Target, an NlpC/P60 domain-containing protein from Mycobacteroides (possibly a single domain of it): MAAVGSVGGGGGGGGPLSGDLQSRLDQFVSQTAGKVEYAWGGGHDPNRPGMSQGVHDYGVADSFGDYKKQGVDCSGFTRWAYSAVTGNDVLGASTSQSQYSSGSSVSAPRSMDLAFPPSAFSGNGGPHHVQLYVGNGMIAEAPESGQTVRVRPVTPGTVFRRFLSEAA

Starting binder, a nanobody numbered sequentially rather than by an antibody scheme: EVQLAESGGGLVEPGGSLRLSCAASGRTFGIYAMGWGRQAPGKQRELVATITSGGRTAYVDSVKGRFTISRDNAKNTVYLQMNSLKPEDTAVYYCNAVLGDDSYWYEESWGQGTQVTVSS

Co-folded model of the target and the binder:
């Protein structure tokens, strides 16, 4: 067993999920952070969530070799997390924009809520990035080509969308 | 939408250097991944150098060690320093900007291009 390090820090309002779901989320984060690569197009297989081979963008992602990698993009990661933690493909092969529009708005985050930092809204047509709230003021994300899944503090101004009922 | 304007192209002898600039307007520059593509006559456009919003760079093999991409977020400008130029580098060079880390919901813009000619 690796040395025990907690992903810590106080968060805003919403507390953790039920202990069982929070334990599954913690395990999923432990298995992916620093280990799973961001890959353009990854995680969008219509029939199954999880890592997939990246696709060509003929741009930045190609320059980092994403089409040769097994990984996830930002919305592929959140989809995978939902499948791994809940046992169901709740989000499907969806985009950050559709994940934003489909979830319930909440004022205080709870683990598994989707997180959308202010920078995600700088373009047109809704957000171009999505993160996963994992508790204690922290998010997990597949951030961009050339990096792996990572855990970071929530950015001020981040908005949240909820997909799980309180009874889950 | 971001608007992109390239400058700095011209005629140069083999072995010479040029510095291309791309000014971006319309949106906060620092969140864009930026790149330089080139299109030689009769060929498809290829992206040759990229720089992420966080400053990480990547290059195609044919320009590694000769070209350097950089960005100045305060000036909303991306640069391509081209050294040891070869006739094969002759092309129209285009600035590229990409917003988003969702492969199926992102924005992309290309500039109008600037001609680089490396003549013997």
């Amino acid at each position: 067993m690796a040395a025990v390090g907690s992903v810590g820090g106080g968060g805003g309002g919403g507390g953790p999920l039920s202990g069982d779901l929070q334990s599954r989320l913690d395990q999923f984060v432990s298995q992916t952070a620093g280990k799973v690569e961001y890959a353009w197009g990854g995680g969008h297989d219509p029939n199954r969530p999880g890592m997939s081979q990246g696709v060509h963008d003929y741009g930045v992602a190609d320059s980092f070799g994403d089409y040769k990698k097994q990984g996830v993009d930002c919305s592929g990661f959140t989809r995978w997390a939902y499948s791994a933690v809940t046992g169901n493909d709740v989000l499907g092969a969806s985009t950050s924009q559709s994940q934003y529009s489909s979830g319930s708005s909440v004022s205080a985050p709870r683990s598994m809520d989707l997180a959308f930092p202010p920078s995600a809204f700088s373009g047109n047509g809704g957000p171009h990035h999505v993160q996963l709230y994992v508790g204690n003021g922290m998010i997990a994300e597949a951030p961009e080509s050339g990096q792996t899944v990572r855990v970071r503090p929530v950015t001020p101004g981040t908005v949240f969308r909820r997909f799980l009922s309180e009874a889950a | 939408e971001v608007q992109l304007a390239e400058s700095g192209g011209g005629l140069v002898e083999p072995g010479g250097s040029l510095r291309l600039s791309c000014a971006a307007s319309g949106r906060t520059f620092g969140i864009y991944a930026m790149g330089w593509g080139r299109q030689a006559p009769g060929k498809q456009r290829e992206l040759v150098a990229t720089i992420t919003s966080g400053g990480r760079t990547a290059y195609v093999d044919s320009v590694k060690g000769r070209f350097t991409i950089s960005r100045d977020n305060a000036k909303n400008t991306v640069y391509l320093q081209m050294n040891s130029l070869k006739p094969e580098d002759t092309a129209v060079y285009y600035c590229n900007a990409v917003l988003g880390d969702d492969s199926y919901w992102y924005e992309e813009s290309w500039g109008q291009g600037t001609q680089v000619t490396v003549s013997s």

The site has a helical patch at target Val60, Ser63 and Phe64, beside the binder's CDR2 loop. The CDR3 loop reaches toward target Trp40, Asp73, Cys74 and His128, while CDR1 meets the loop around Ser122. All structures and outcomes here are computed, and none comes from an assay.

Each variant is compared with the parent sequence, the best design up to that point. Changed residues belong to the binder, and their partners to the target.

Problem: Thr52 in CDR2 rests against target Phe64. What is your call on Thr52 to Ile: keep, cut or indifferent?

Solution: Indifferent; predicted binding is about flat, so the parent stays. Ile touches Glu144 instead of Phe64, and binder Thr50 loses its hydrogen bond to Ser63. The extra hydrophobic bulk seems to buy nothing.

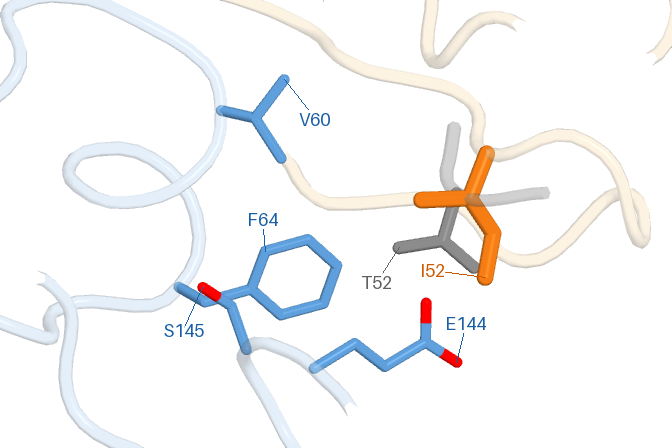
Thr52 to Ile near target Phe64 and Glu144, with the old side chain gray, the new one orange and target residues blue. Throughout, dashed lines are the polar contacts of just the one model drawn; the description keeps to bonds found in a majority of the models.

Problem: Thr57 in CDR2 grazes target Phe64. In CDR3, Ser103 hydrogen-bonds to Gly41 and Asp73, and Trp105 lies against Thr95, Gln97, Gly125 and His128. Keep or toss Thr57 to Trp, Ser103 to Tyr and Trp105 to His together?

Solution: Toss; predicted binding is far worse. No reliable pose emerges, so there are no new contacts to read and no single change to blame.

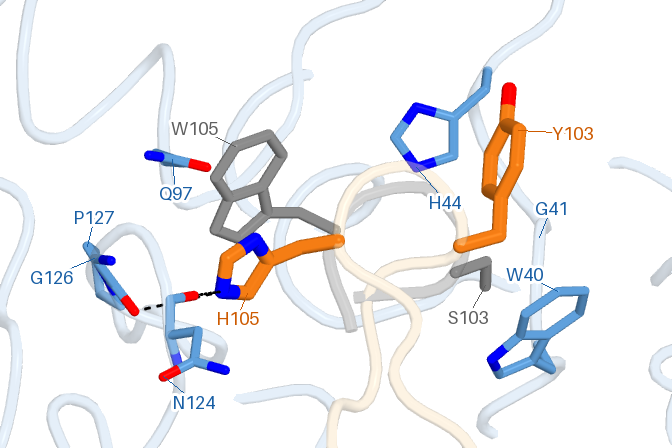
Trp105 to His and Ser103 to Tyr, with target Trp40, Gly41 and Gln97.

Problem: Tyr106 in CDR3 leans on target Trp40. True or false: Tyr106 to Leu would favor binding.

Solution: False; it is predicted to disfavor binding strongly, and the binder's placement becomes uncertain. Branched leucine may be a poor substitute for a flat group against the tryptophan ring.

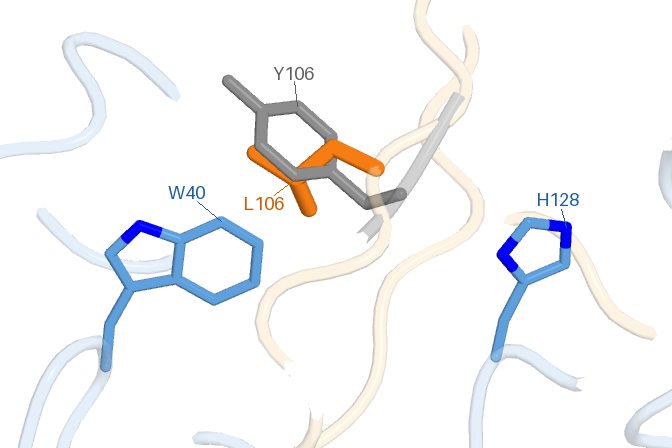
Tyr106 to Leu overlaid on the parent's pose, with target Trp40 and His128.

Problem: Ser53 in CDR2 brushes target Glu144, Ser103 bonds to Gly41 and Asp73, and Tyr106 touches Trp40. Do Ser53 to Glu, Ser103 to Gly and Tyr106 to Ala together make a weaker binder?

Solution: Yes, much weaker in the prediction, with no dependable pose. Trimming both side chains beside Trp40 could be costly, as could an acid near Glu144, but the effects cannot be separated.

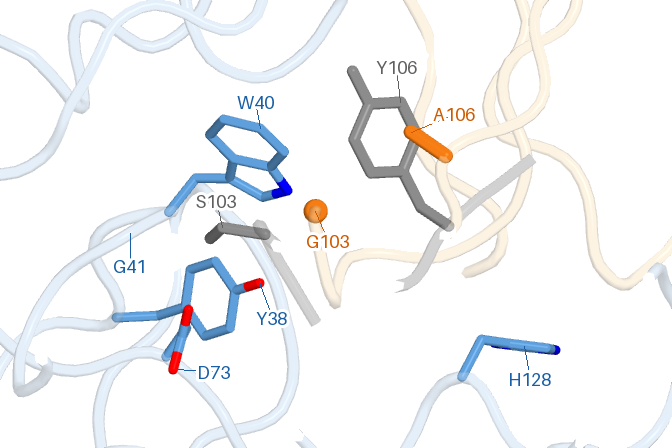
Ser103 to Gly and Tyr106 to Ala, with target Trp40, Gly41 and Asp73.

Problem: Ala58 in CDR2 sits against target Ser63 and Phe64. Could you say whether Ala58 to Thr tends to improve or spoil binding?

Solution: It improves predicted binding, and this variant becomes the parent. Thr keeps both contacts and adds a hydrogen bond to Ser63, although binder Arg56 loses one to the Ser145 backbone. A hydroxyl paired with a methyl probably suits this half-polar, half-aromatic patch.

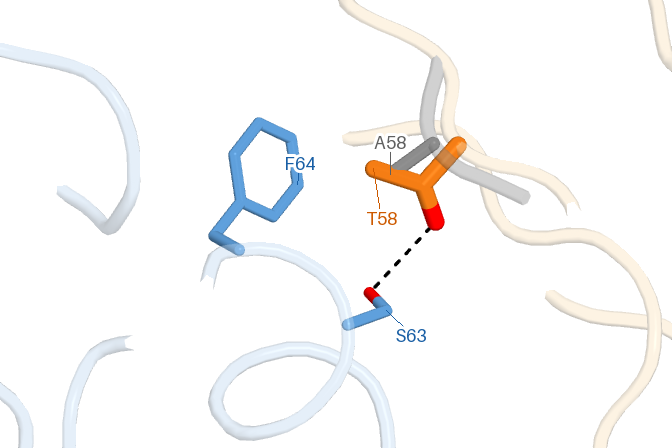
Ala58 to Thr, with target Ser63 and Phe64.

Problem: Trp105 covers target Thr95, Gln97, Gly125 and His128. For Trp105 to Thr, indicate the direction of any shift in binding.

Solution: Steeply downward in the prediction, and no trustworthy pose remains. With the rest of this CDR3 unchanged, the broad ring apparently supplies support that threonine cannot.

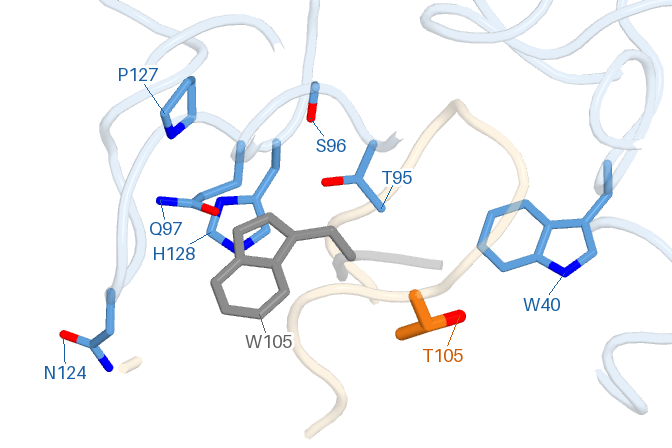
Trp105 to Thr overlaid on the parent's pose, with target Thr95, Gln97 and His128.

Problem: Thr50 in CDR2 touches target Val60 and bonds to Ser63. In CDR3, Leu99 meets His128, and Asp102 hydrogen-bonds to Ser75 and Ser96. Make a call on Thr50 to Tyr, Leu99 to Ser and Asp102 to Gln together: keep, cut or indifferent?

Solution: Cut; predicted binding falls sharply and the pose is unresolved. Disturbing the hydrogen bonds of Asp102 is one plausible cause, though the other changes may contribute.

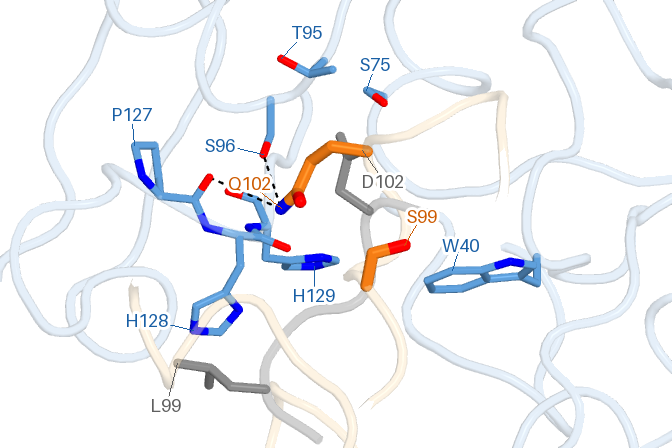
Asp102 to Gln and Leu99 to Ser, with target Ser75, Ser96 and His128.

Problem: Asp101 in CDR3 hydrogen-bonds to target Tyr38, His128 and His129, touches Cys74 and Pro143, and lies near Glu144. Asp101 to Arg: keep or toss?

Solution: Keep; predicted binding improves greatly, giving a new parent. Arg retains the backbone bonds to Tyr38 and His128, adds bonds to the backbones of Cys74 and Pro143, and lies along Glu144. Replacing an acid beside an acid with a long, positive side chain likely turns repulsion into attraction.

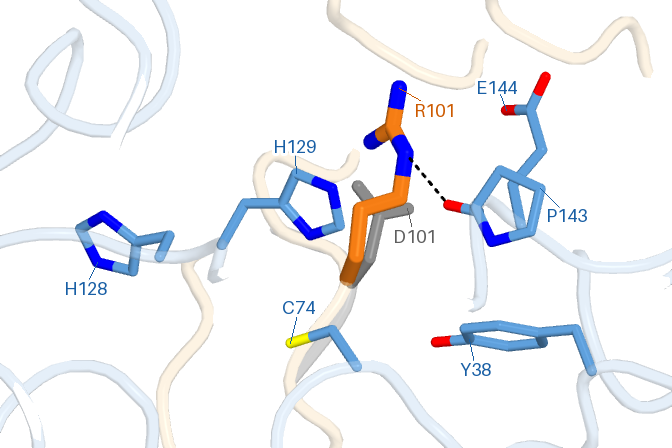
Asp101 to Arg, with target Tyr38, Cys74, Pro143 and Glu144.

Problem: In this parent, Thr52 touches both target Phe64 and Glu144. True or false: Thr52 to Ile would now favor binding.

Solution: False; it is predicted to disfavor binding, and the parent stays. Ile keeps both contacts, but binder Thr50 again loses its bond to Ser63, and binder Ser53 loses its backbone bond to Glu144. The cost may come from nudging neighbors, with more to disturb in this parent.

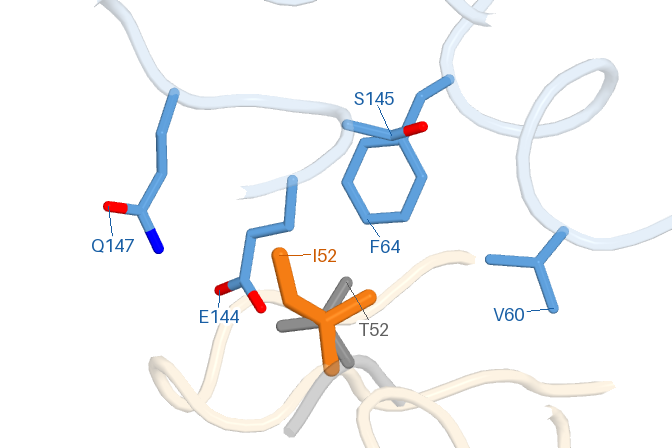
Thr52 to Ile, with target Val60, Phe64 and Glu144.

Problem: Ser103 touches target Trp40 and hydrogen-bonds to Asp73 and the Gly41 backbone. Does Ser103 to Arg make a weaker binder?

Solution: Yes, far weaker by the computation. Arg reaches Trp40, Gly41 and Val55 but makes none of serine's hydrogen bonds. In this loop, the added reach seems not to repay their loss.

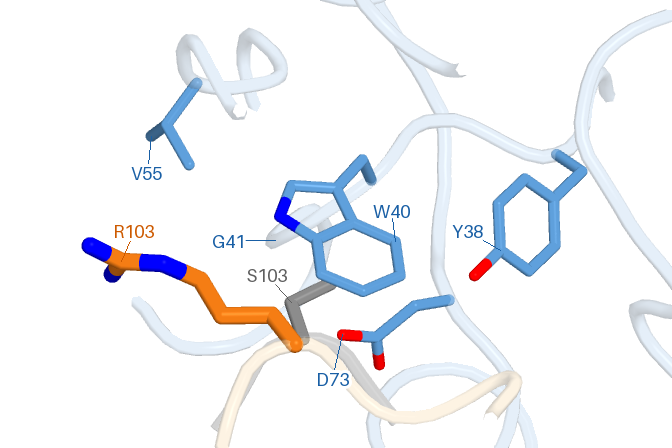
Ser103 to Arg, with target Trp40, Gly41, Val55 and Asp73.

Problem: Asp102 sits near target Asp73, touches Cys74 and Thr95, and bonds to Ser75, Ser96 and the His128 backbone. Would you expect Asp102 to His to improve or spoil binding?

Solution: It spoils predicted binding badly, leaving no credible pose. Despite the nearby like charge, a compact carboxylate seems to suit the two serine hydroxyls better than a bulkier ring does.

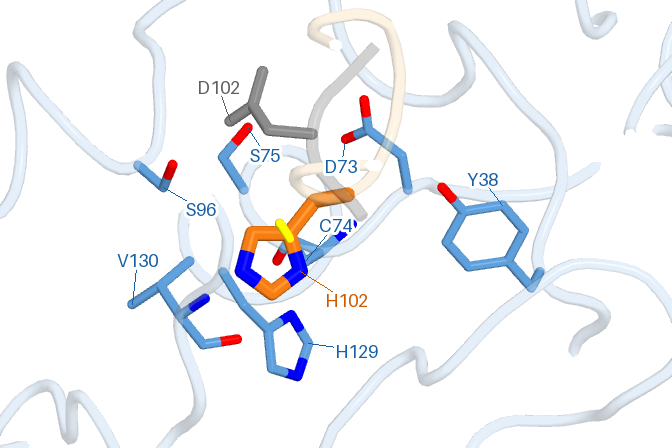
Asp102 to His overlaid on the parent's pose, with target Asp73, Ser75 and Ser96.

Problem: In CDR2, Ser53 now hydrogen-bonds to target Glu144, Arg56 lies against Phe64, Gly146 and Gln147, and Thr57 skims Phe64. Which way does binding move with Ser53 to Glu, Arg56 to Tyr and Thr57 to Tyr together?

Solution: Downward; predicted binding deteriorates. Tyr56 gains a hydrogen bond to Gln147, and Tyr57 remains peripheral. Glu53 trades serine's bonds for a like charge beside Glu144, making it a suspect, though it is not tested alone.

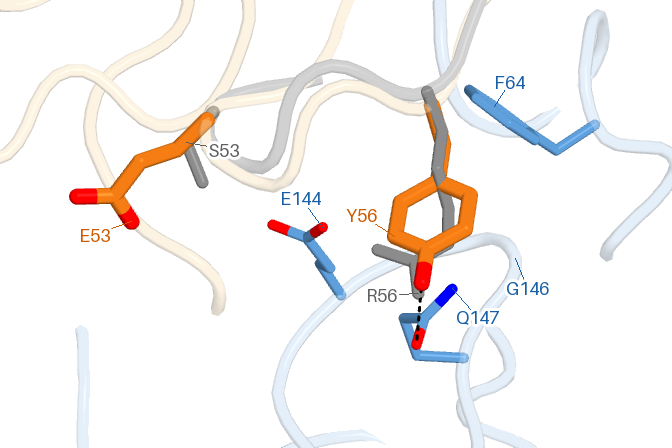
Arg56 to Tyr and Ser53 to Glu, with target Phe64, Glu144 and Gln147.

Problem: Arg56 spans target Phe64, Gly146 and Gln147. Your call on Arg56 to Ser: keep, cut or indifferent?

Solution: Indifferent; predicted binding is about level, and the parent stays. Ser touches only Phe64, which suggests that the contacts with Gly146 and Gln147 add little.

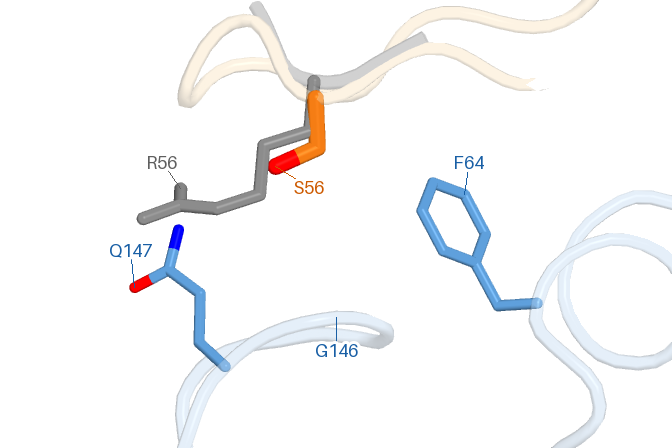
Arg56 to Ser, with target Phe64, Gly146 and Gln147.

Problem: Arg101 lies against target Cys74, His129, Pro143 and Glu144, and its side chain bonds to the Pro143 backbone. Keep or toss Arg101 to Leu?

Solution: Toss; predicted binding is far worse. Leu still touches His129, Pro143 and Glu144, but loses Cys74 and the bond to Pro143. Filling the space is apparently not enough without a charged, hydrogen-bonding tip.

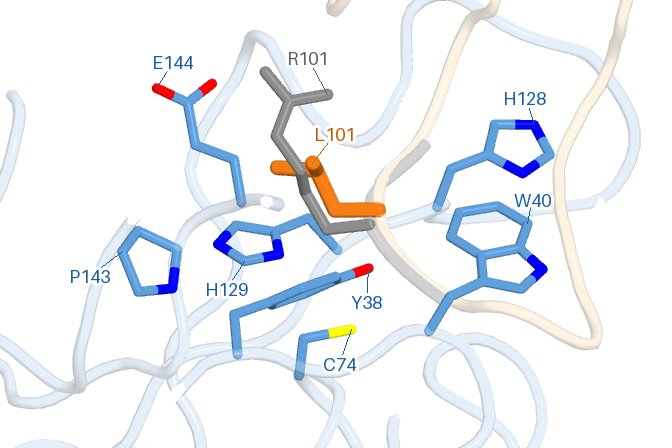
Arg101 to Leu, with target Cys74, His129, Pro143 and Glu144.

Problem: Arg101 also bonds through its backbone to target Tyr38, Cys74 and His128. True or false: Arg101 to Gly would favor binding.

Solution: False; it is predicted to disfavor binding heavily. Gly keeps those backbone bonds but loses every side-chain contact. Arginine's advantage therefore seems to go beyond removing the original acid.

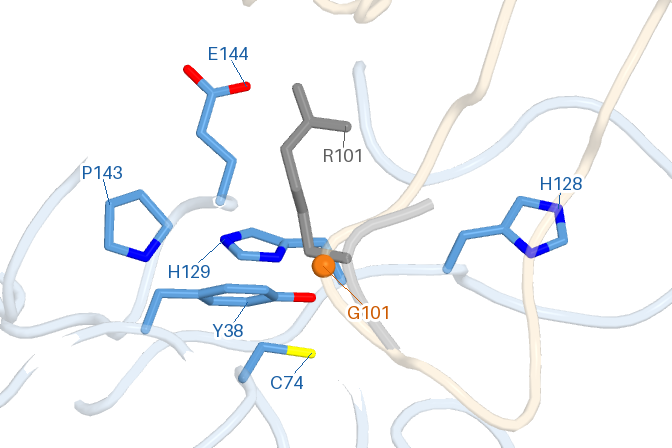
Arg101 to Gly, with target Tyr38, Cys74 and His128.

Problem: In CDR1, Thr28 bonds to target Ser122 and Ala33 touches Val60, while Thr52 meets Phe64 and Glu144. Do Thr28 to Glu, Ala33 to Phe and Thr52 to Asn together weaken binding?

Solution: No, predicted binding is about unchanged, and the parent stays. Phe33 spreads over Val60, Phe64, Glu144 and Ser145, and Asn52 bonds to the Ser145 backbone. Glu28 touches Ser119 but loses the Ser122 bond, and binder Arg101 loses its bond to Cys74. Gains and losses may cancel.

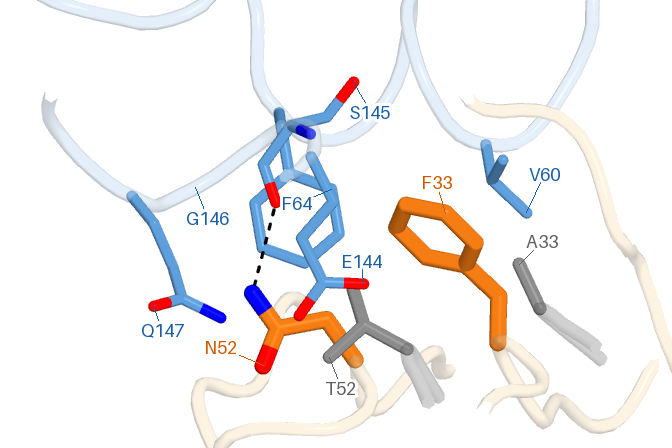
Thr52 to Asn and Ala33 to Phe, with target Val60, Phe64 and Ser145.

Problem: Ser103 bonds to target Gly41 and Asp73, Trp105 covers Thr95, Gln97, Gly125 and His128, and Tyr106 rests on Trp40. Could you say whether Ser103 to Arg, Trp105 to Thr and Tyr106 to Arg together improve or spoil binding?

Solution: They improve predicted binding, and all are carried forward. Arg103 touches Trp40, Gly41 and Val55, this time keeping a backbone bond to Asp73. Thr105 touches Gln97 and bonds through its backbone to His128. Arg106 stays against Trp40, as a flat guanidinium group can, and forms a salt bridge with Asp57. The first two changes each fare far worse alone, so the three probably cooperate; Arg106 is never tested by itself.

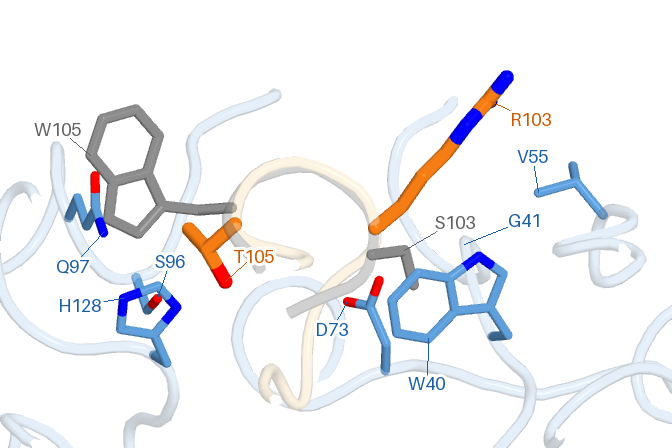
Trp105 to Thr and Ser103 to Arg, with target Trp40, Asp73, Gln97 and His128.

This last variant is the best overall, with a confidently modelled interface and far better predicted binding than the start. It carries Ala58 to Thr, Asp101 to Arg, Ser103 to Arg, Trp105 to Thr and Tyr106 to Arg.

Final sequence: EVQLAESGGGLVEPGGSLRLSCAASGRTFGIYAMGWGRQAPGKQRELVATITSGGRTTYVDSVKGRFTISRDNAKNTVYLQMNSLKPEDTAVYYCNAVLGRDRYTREESWGQGTQVTVSS

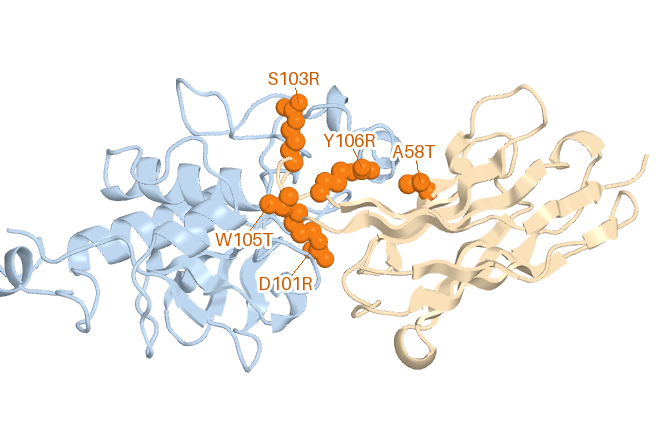
The whole final complex, with the target pale blue, the binder pale orange and side chains that differ from the start as orange spheres.

The predictions favor an interface carried mainly by CDR3. Binder position 101 does best with a long, positive hydrogen-bond donor: in the final model, Arg bonds to the target's Pro143 backbone and forms a salt bridge with Glu144. Position 102 favors a compact Asp facing target Ser75 and Ser96. Positions 103, 105 and 106 are best treated as a set, with Arg, Thr and Arg preferred over the original Ser, Trp and Tyr, and a flat group at 106 against target Trp40. In CDR2, small hydroxyl side chains suit position 58 beside target Ser63 and position 53 beside Glu144, while position 56 tolerates shortening.

The predictions argue against acids near target Glu144, Leu or Gly at binder position 101, His at 102, Leu at 106, Ile at 52, and introducing Arg103 or Thr105 without the rest of their set.